The target was a putative XRE-family transcriptional regulator from Tsukamurella, or possibly one domain of it: MSQASPSRPLSERLRFLFDYVYPRGREPFTPTEAVDAIRRAGGSMTTGHLSQLMSGKRANPGLGVLLELAGFFHVPLDYFADDELSEQIRSDIIAGAAVRDSGNRGVAARRYDPYRRYAEWTAGS

The starting design was an 82-residue minibinder: SVEEAREFVRSVFRSEGGELLARIMLPAVRVLRRSPERIEELAREGSPHARALAERLKRYSPEERRRFLEEAERVFEEALAQ

This is the structural model for those sequences.
Amino acid sequence: MSQASPSRPLSERLRFLFDYVYPRGREPFTPTEAVDAIRRAGGSMTTGHLSQLMSGKRANPGLGVLLELAGFFHVPLDYFADDELSEQIRSDIIAGAAVRDSGNRGVAARRYDPYRRYAEWTAGS
Amino acid sequence: SVEEAREFVRSVFRSEGGELLARIMLPAVRVLRRSPERIEELAREGSPHARALAERLKRYSPEERRRFLEEAERVFEEALAQ
Repeated sequence: MSQASPSRPLSERLRFLFDYVYPRGREPFTPTEAVDAIRRAGGSMTTGHLSQLMSGKRANPGLGVLLELAGFFHVPLDYFADDELSEQIRSDIIAGAAVRDSGNRGVAARRYDPYRRYAEWTAGS
Repeated sequence: SVEEAREFVRSVFRSEGGELLARIMLPAVRVLRRSPERIEELAREGSPHARALAERLKRYSPEERRRFLEEAERVFEEALAQ
């Protein structure tokens, strides 16, 4: 239980999500796009709050903020922990991005595929 | 209670931005199954939908809460998976 895993600042974890998690055929999401989508779904995220999290000025968001970020990126909430599971999720995200970029619609996309319904959702808004 | 869970999930998908809201709400359901003590935390700081869920759960007995959350998780997973 007390076995330490790599610790990563929340700002690093967020930058990673913006860099890696986005649908095929587009560039990475901007922070403004994320805030807009979250607020359309009834979330409470603001541009200022996200800016503080991404800059590292604020490192301890509440549960609600983490849920909104996890929902937007379609990642398990466990991604934000500093444990072995969070590292596995990070590895799965990297593998998924590689599949997206290669055009291969393989098995990895179904395991942790944050893009599964996202393109349809954004296209229909 | 099981029917209430199904209606809750349906109402989420009917909301504006419903798939994204569902992706926010499923992890909330999972957290509250594991850590019921966090219901108060979510009631104070969540989005309107998350706060409404937390307030509903506060009115349930522990057994009703467990059954509701189990069914809600199952239905969300079915709708979002595949």

In the starting model, binder helix 2 lay across a largely helical site. Its L20 sat in a hydrophobic pocket formed by target A37, A41, G71, F72 and W121, while its I24 and A28 covered target L67. Further along, binder V31, R38, E41 and L42 gathered around target L63, and binder R34 formed a salt bridge with target D78. All structures and outcomes here were predicted computationally, not measured. Replacements always refer to the binder.

## Candidate 1: I24Y and L42M

Together, I24Y and L42M ranked far worse than the starting design. Binder I24 had rested against target L67 and E68, and binder L42, in helix 3, against target L63. The variant could not be placed reliably, so its contacts were unknown. Tyrosine may have been too bulky, although methionine could also have contributed.

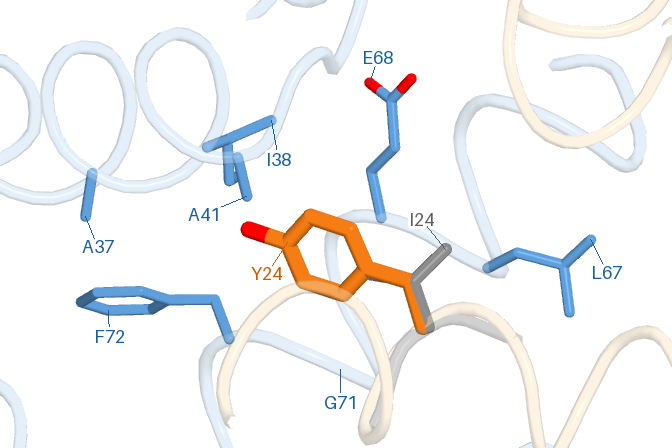
I24Y overlaid on the earlier pose near target L67, E68 and F72, with the old side chain gray, the new one orange and target residues blue. Only one of the repeated predictions is pictured each time, with dashes for its possible hydrogen bonds; the description keeps to bonds found in a majority of the models.

## Candidate 2: I24F and R38A

I24F with R38A was predicted to be severely damaging. The pair put a ring where isoleucine had met target L67 and E68, and trimmed a loop arginine that had reached target L63. No dependable binding mode emerged. Since phenylalanine lacks tyrosine's hydroxyl, size seemed a likelier shared problem than polarity.

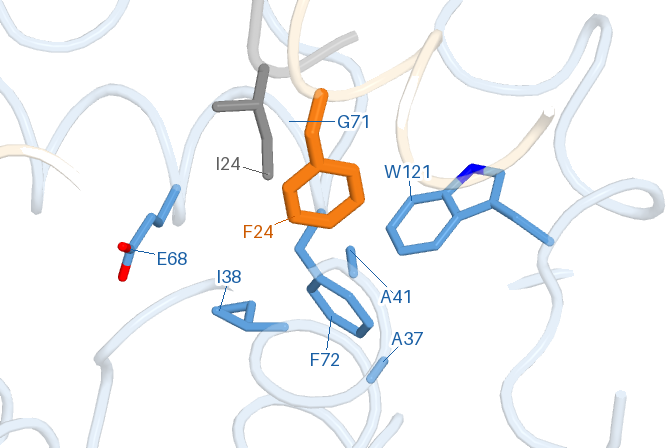
I24F among target A41, E68, G71 and F72.

## Candidate 3: I24F and R38Y

Pairing I24F with R38Y also ranked far below the start. Keeping a large side chain at binder position 38, formerly beside target L63, did not restore a convincing complex. Suspicion therefore fell on the ring at binder position 24, though it was never tested alone.

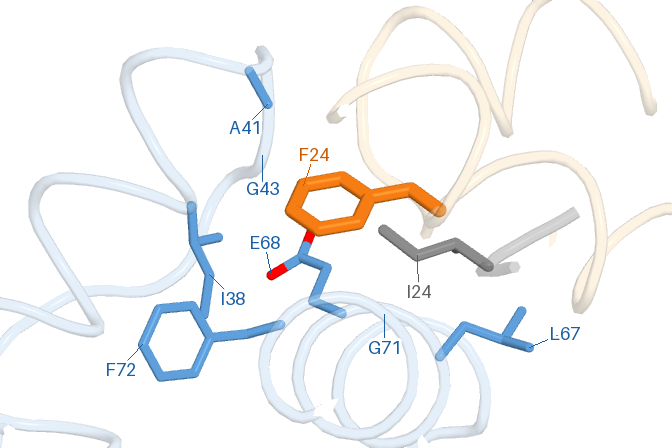
I24F with target L67, E68, G71 and F72.

## Candidate 4: R38E and L42D

The acidic replacements R38E and L42D ranked much worse. Both original side chains had touched target L63, and the variant's placement was uncertain. A carboxylate is costly to strip of water and gains little from a neighboring leucine, which plausibly explained the loss.

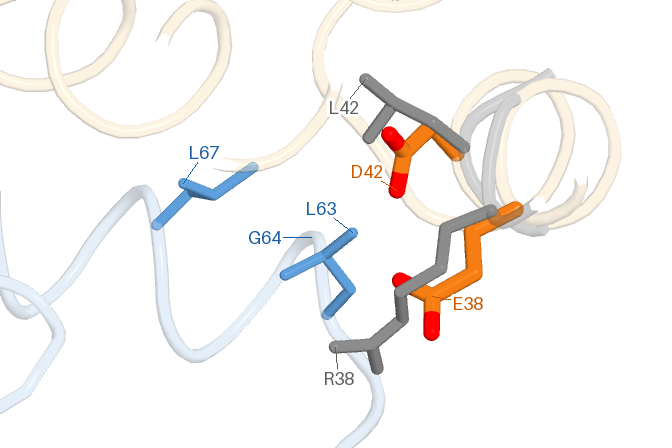
L42D and R38E superimposed on the earlier pose beside target L63, G64 and L67.

## Candidate 5: A28Y and A52V

A large fall in rank followed A28Y and A52V. Binder A28 had sat against target L67, whereas binder A52, in helix 4, had no consistent target contact. The model gave no trustworthy arrangement. Tyrosine might have crowded the interface, or valine might have disturbed the binder's own fold.

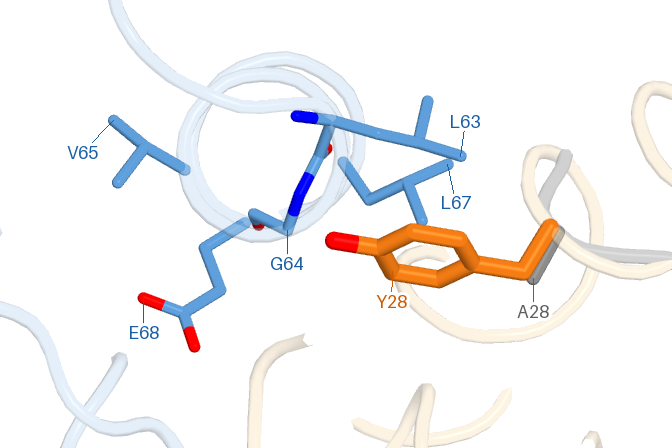
A28Y overlaid on the earlier pose near target G64, L67 and E68.

## Candidate 6: E41Q and E45L

E41Q plus E45L, both in helix 3, was predicted to be highly damaging. Binder E41 had leaned on target L63, while binder E45 had touched target G62 and hydrogen-bonded to the target L63 backbone. A leucine side chain cannot make that bond, but without a reliable complex this remained only a possible cause.

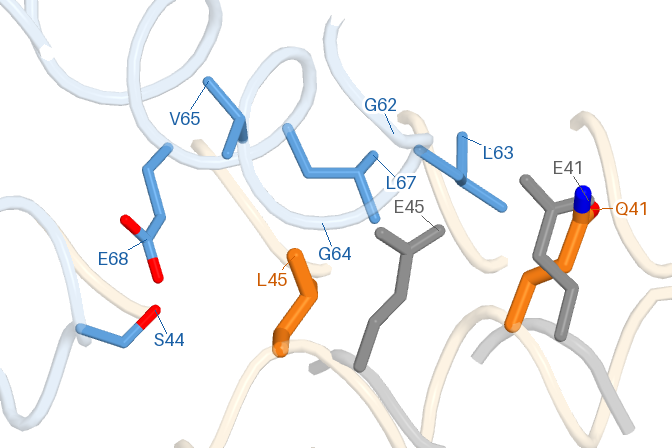
E45L and E41Q placed on the earlier pose near target G62, L63 and G64.

## Candidate 7: L20R and V31I

The design carrying L20R and V31I ranked far worse than the start. Binder L20 had filled the pocket around target A41 and F72, and binder V31 had met target L63. The new contacts could not be established. A charge in a nonpolar pocket looked more suspect than isoleucine's extra carbon.

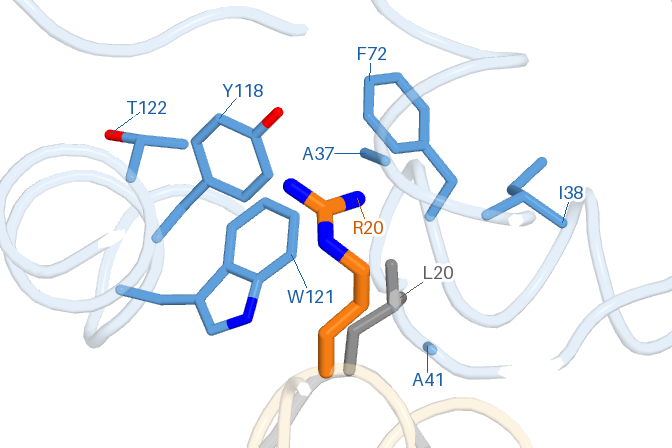
L20R superimposed on the earlier pose among target A37, A41, F72 and W121.

## Candidate 8: V31L and L80F

V31L with L80F ranked better, making this the best design so far. Binder L31 kept valine's contact with target L63 and also reached target L77. In helix 5, binder F80 only grazed target R117, as leucine had. Wider hydrophobic coverage by binder L31 was the likelier benefit, though the two were not separated. Both replacements were carried forward.

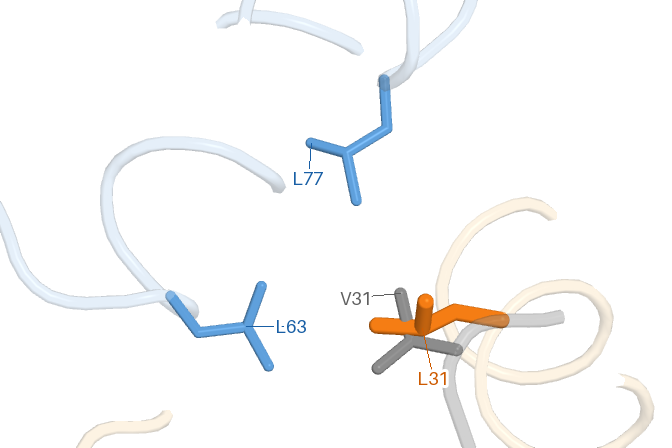
V31L beside target L63 and L77.

## Candidate 9: L20V and A28Y

Against candidate 8, L20V with A28Y ranked far worse. Binder L20 had contacted target A37, A41 and F72, and binder A28 had contacted target L67, but the variant found no credible placement. Valine may have underfilled the pocket, and tyrosine may again have been too large for alanine's space.

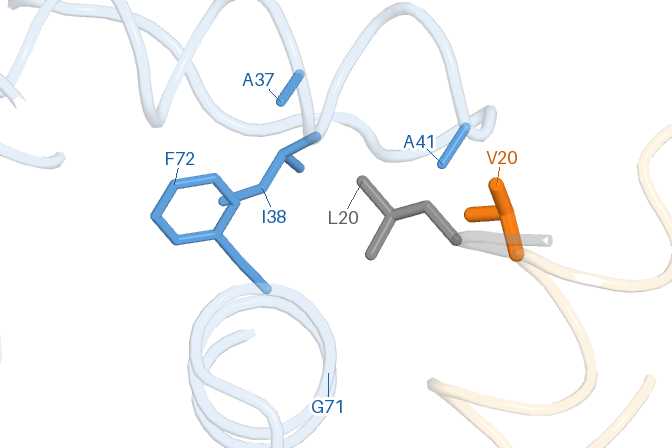
L20V among target A37, I38, A41 and F72.

## Candidate 10: R23E and E45A

R23E and E45A were predicted to be damaging together. Binder R23, in helix 2, had hydrogen-bonded to the backbone of target G71 and F72. Glutamate lost those bonds, although it stayed against target G71 and H74 and formed a salt bridge with target R117. Binder E45 had made hydrogen bonds to the backbone of target L63 and G64, whereas alanine merely brushed target G64. New contacts from binder G46 to target S44 and binder H49 to target G42 apparently did not compensate.

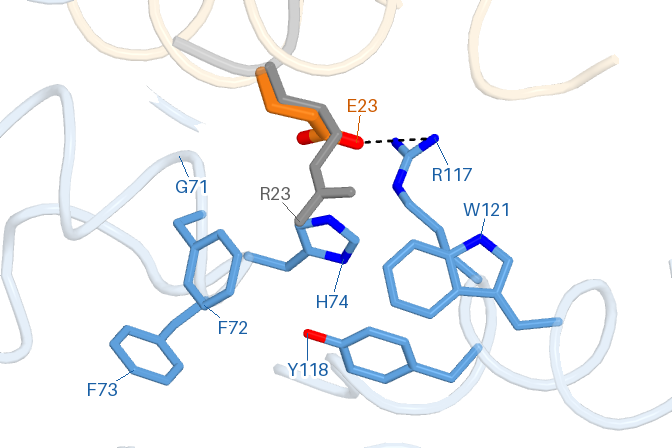
R23E near target G71, F72, H74 and R117.

## Candidate 11: E16L and S47A

Two loop replacements, E16L and S47A, ranked much worse than the best design so far. Binder E16 had lightly touched target R40 and A41, and binder S47 had rested on target E68. The new complex was too uncertain to interpret, and those modest contacts did not readily explain so large a drop.

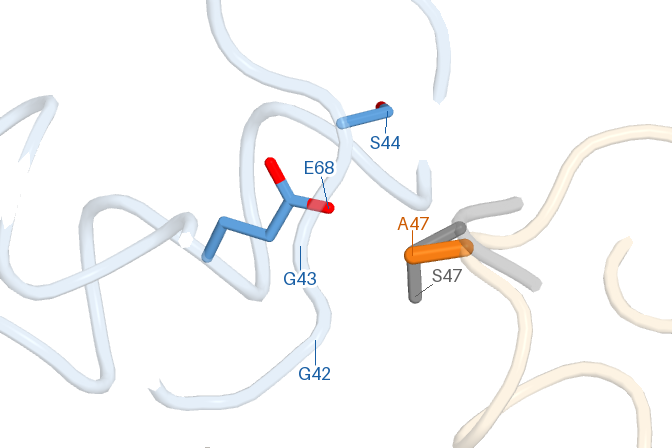
S47A near target G43, S44 and E68.

## Candidate 12: E19V and P27E

E19V with P27E was predicted to be advantageous, and both helix 2 replacements joined the best design so far. Binder P27 had only skimmed target L67, but glutamate lay against target P76 and hydrogen-bonded to the target L77 backbone. Binder position 19 had no persistent contact before or after, and binder R23 lost its bond to target G71. The new backbone bond may have helped, as may removing a proline from a helix, but E19V could not be discounted.

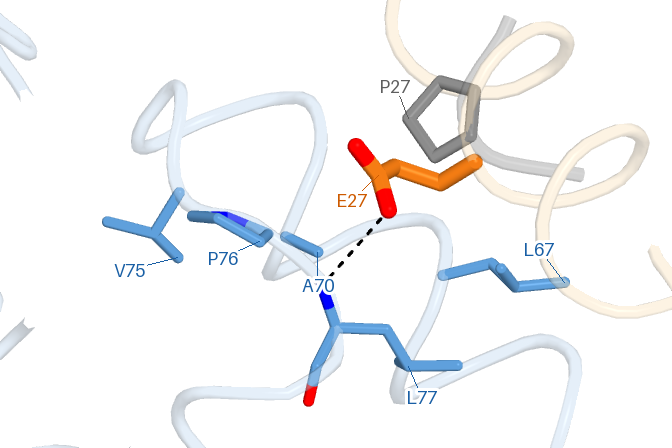
P27E beside target L67, P76 and L77.

## Candidate 13: L20E and E27Q

Combining L20E and E27Q ranked far below candidate 12. Binder L20 had nestled among target A37, I38, A41, G71 and F72. Of these, glutamate kept only target A41, adding a salt bridge to target R40. Binder Q27 touched target A70 instead of holding target P76 and L77. Losing pocket coverage and the backbone bond probably outweighed both the salt bridge and a new contact between binder L21 and target A41.

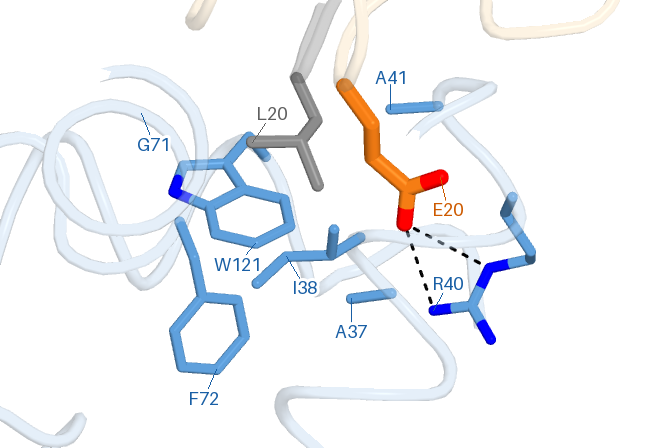
L20E with target A37, R40, A41 and F72.

## Candidate 14: R23Y, V29I and F80L

R23Y, V29I and the reversion F80L ranked better, and all were kept in the new best design so far. Binder Y23 preserved arginine's contacts with target G71 and H74 while removing a positive charge near target R117. Binder position 29, in helix 2, still made no regular target contact, and binder L80 gave up a backbone hydrogen bond to target R117. Elsewhere, binder S47 gained contact with target E68, and binder R38 eased away from target L63. Relief of charge repulsion was a reasonable explanation, though no replacement was isolated.

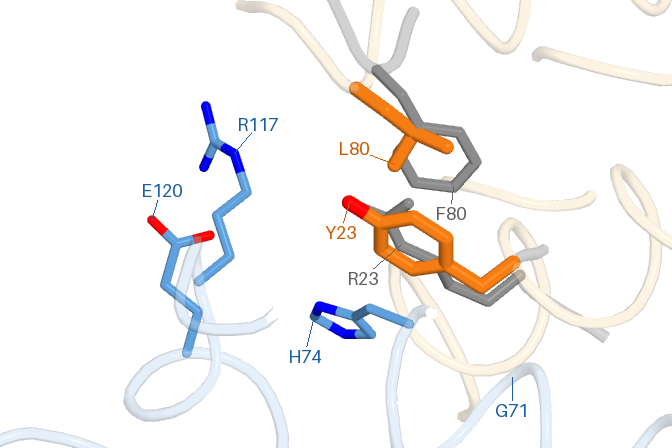
R23Y and F80L with target G71, H74, R117 and E120.

## Candidate 15: E16S, I24V and E27D

The set E16S, I24V and E27D was predicted to be tolerated, ranking about level with candidate 14, which stayed the best design so far. Binder S16 hydrogen-bonded to the backbone of target R40, a residue glutamate had simply leaned against. Binder V24 retained target L67 but lost target E68, and binder D27 preserved the bond to the target L77 backbone. Binder A28 left target L67, while binder V19 and S47 picked up target H74 and G64, respectively. The shorter side chains seemed to preserve the chemistry that mattered.

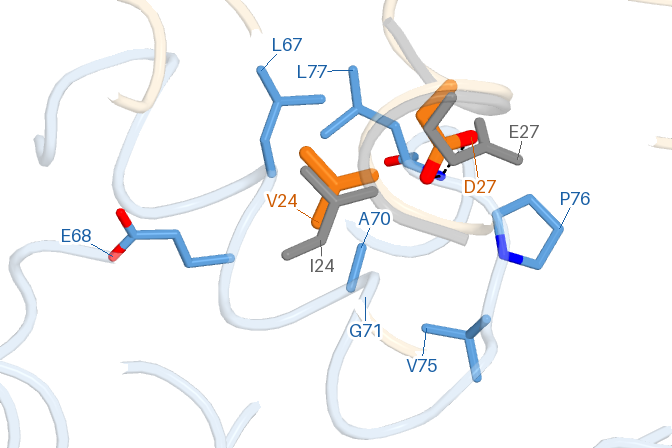
E27D and I24V near target L67, E68, P76 and L77.

## Candidate 16: L20Q and L31A

With L20Q and L31A, the design ranked far worse. Glutamine touched target A41 and hydrogen-bonded to target W121 but abandoned the rest of leucine's pocket. Binder A31 lost target L63 and scarcely reached target L77. The binder shifted, bringing its R38 back against target L63 but separating its E45 from target G64 and its S47 from target E68. Weakening both hydrophobic anchors probably unseated it.

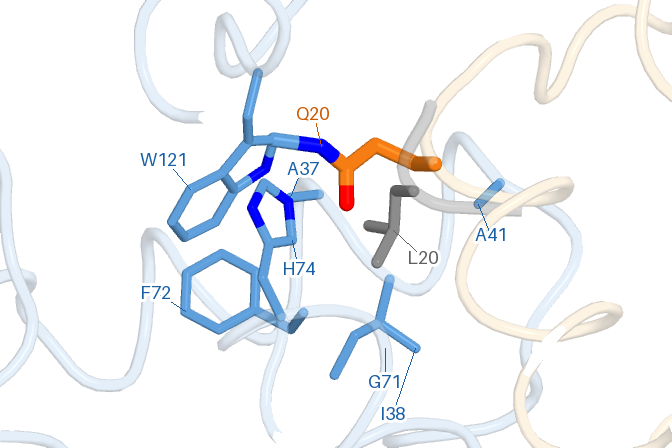
L20Q among target A37, A41, F72 and W121.

## Candidate 17: L20R and R38N

L20R with R38N was predicted to be strongly damaging. Binder R20 touched target A37 and W121, bonding to the latter's backbone, but lost most of leucine's contacts and approached the positive target R40. Binder N38 sat more closely against target L63 than arginine had. Among other changes, binder L42 moved from target L63 to L67, and binder E45 lost its backbone bond to target G64. A poorly filled pocket, compounded by charge repulsion, was the likeliest cause.

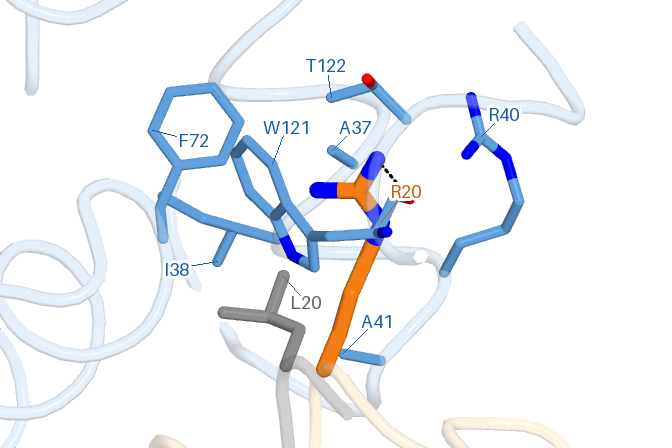
L20R near target A37, R40, F72 and W121.

## The resulting design and what the site favored

Candidate 14 was the overall best and ranked far better than the start, from which it differed by E19V, R23Y, P27E, V29I and V31L: SVEEAREFVRSVFRSEGGVLLAYIMLEAIRLLRRSPERIEELAREGSPHARALAERLKRYSPEERRRFLEEAERVFEEALAQ

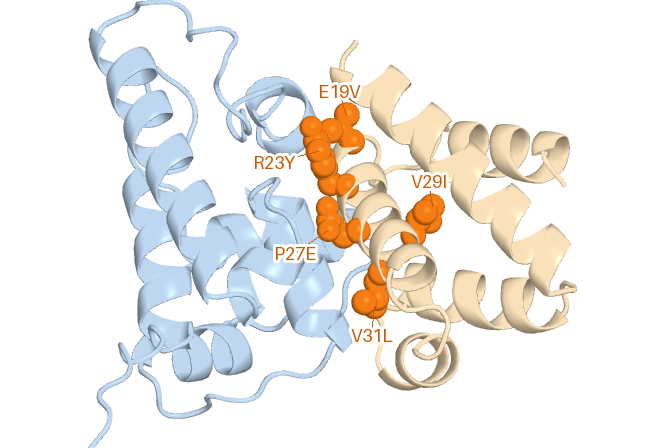
The whole final complex, with the target pale blue, the binder pale orange and side chains that differ from the start as orange spheres.

The predictions favored a hydrophobic face on binder helix 2, with leucine at position 20 filling the pocket of target A37, I38, A41, G71 and F72, and leucine at position 31 spanning target L63 and L77. Between them, they favored compact side chains over target L67: isoleucine or valine at binder position 24 and alanine at 28.

Around that face, the best-ranked designs had tyrosine at binder position 23 against target G71 and H74, and glutamate or aspartate at binder position 27 bonding to the target L77 backbone. The final design also kept binder E41 and L42 on target L63, binder E45 in a backbone bond with target G64, and the untested salt bridge from binder R34 to target D78.

The predictions disfavored designs with a shorter, polar or charged residue at binder position 20, aromatic rings at 24 or 28, alanine at 31, aspartate at 42, or a nonpolar residue at 45. New salt bridges did not rescue designs that had lost pocket contacts or backbone bonds. Because replacements always came in groups, each preference remained an inference, with leucine at binder position 20 the most consistently supported.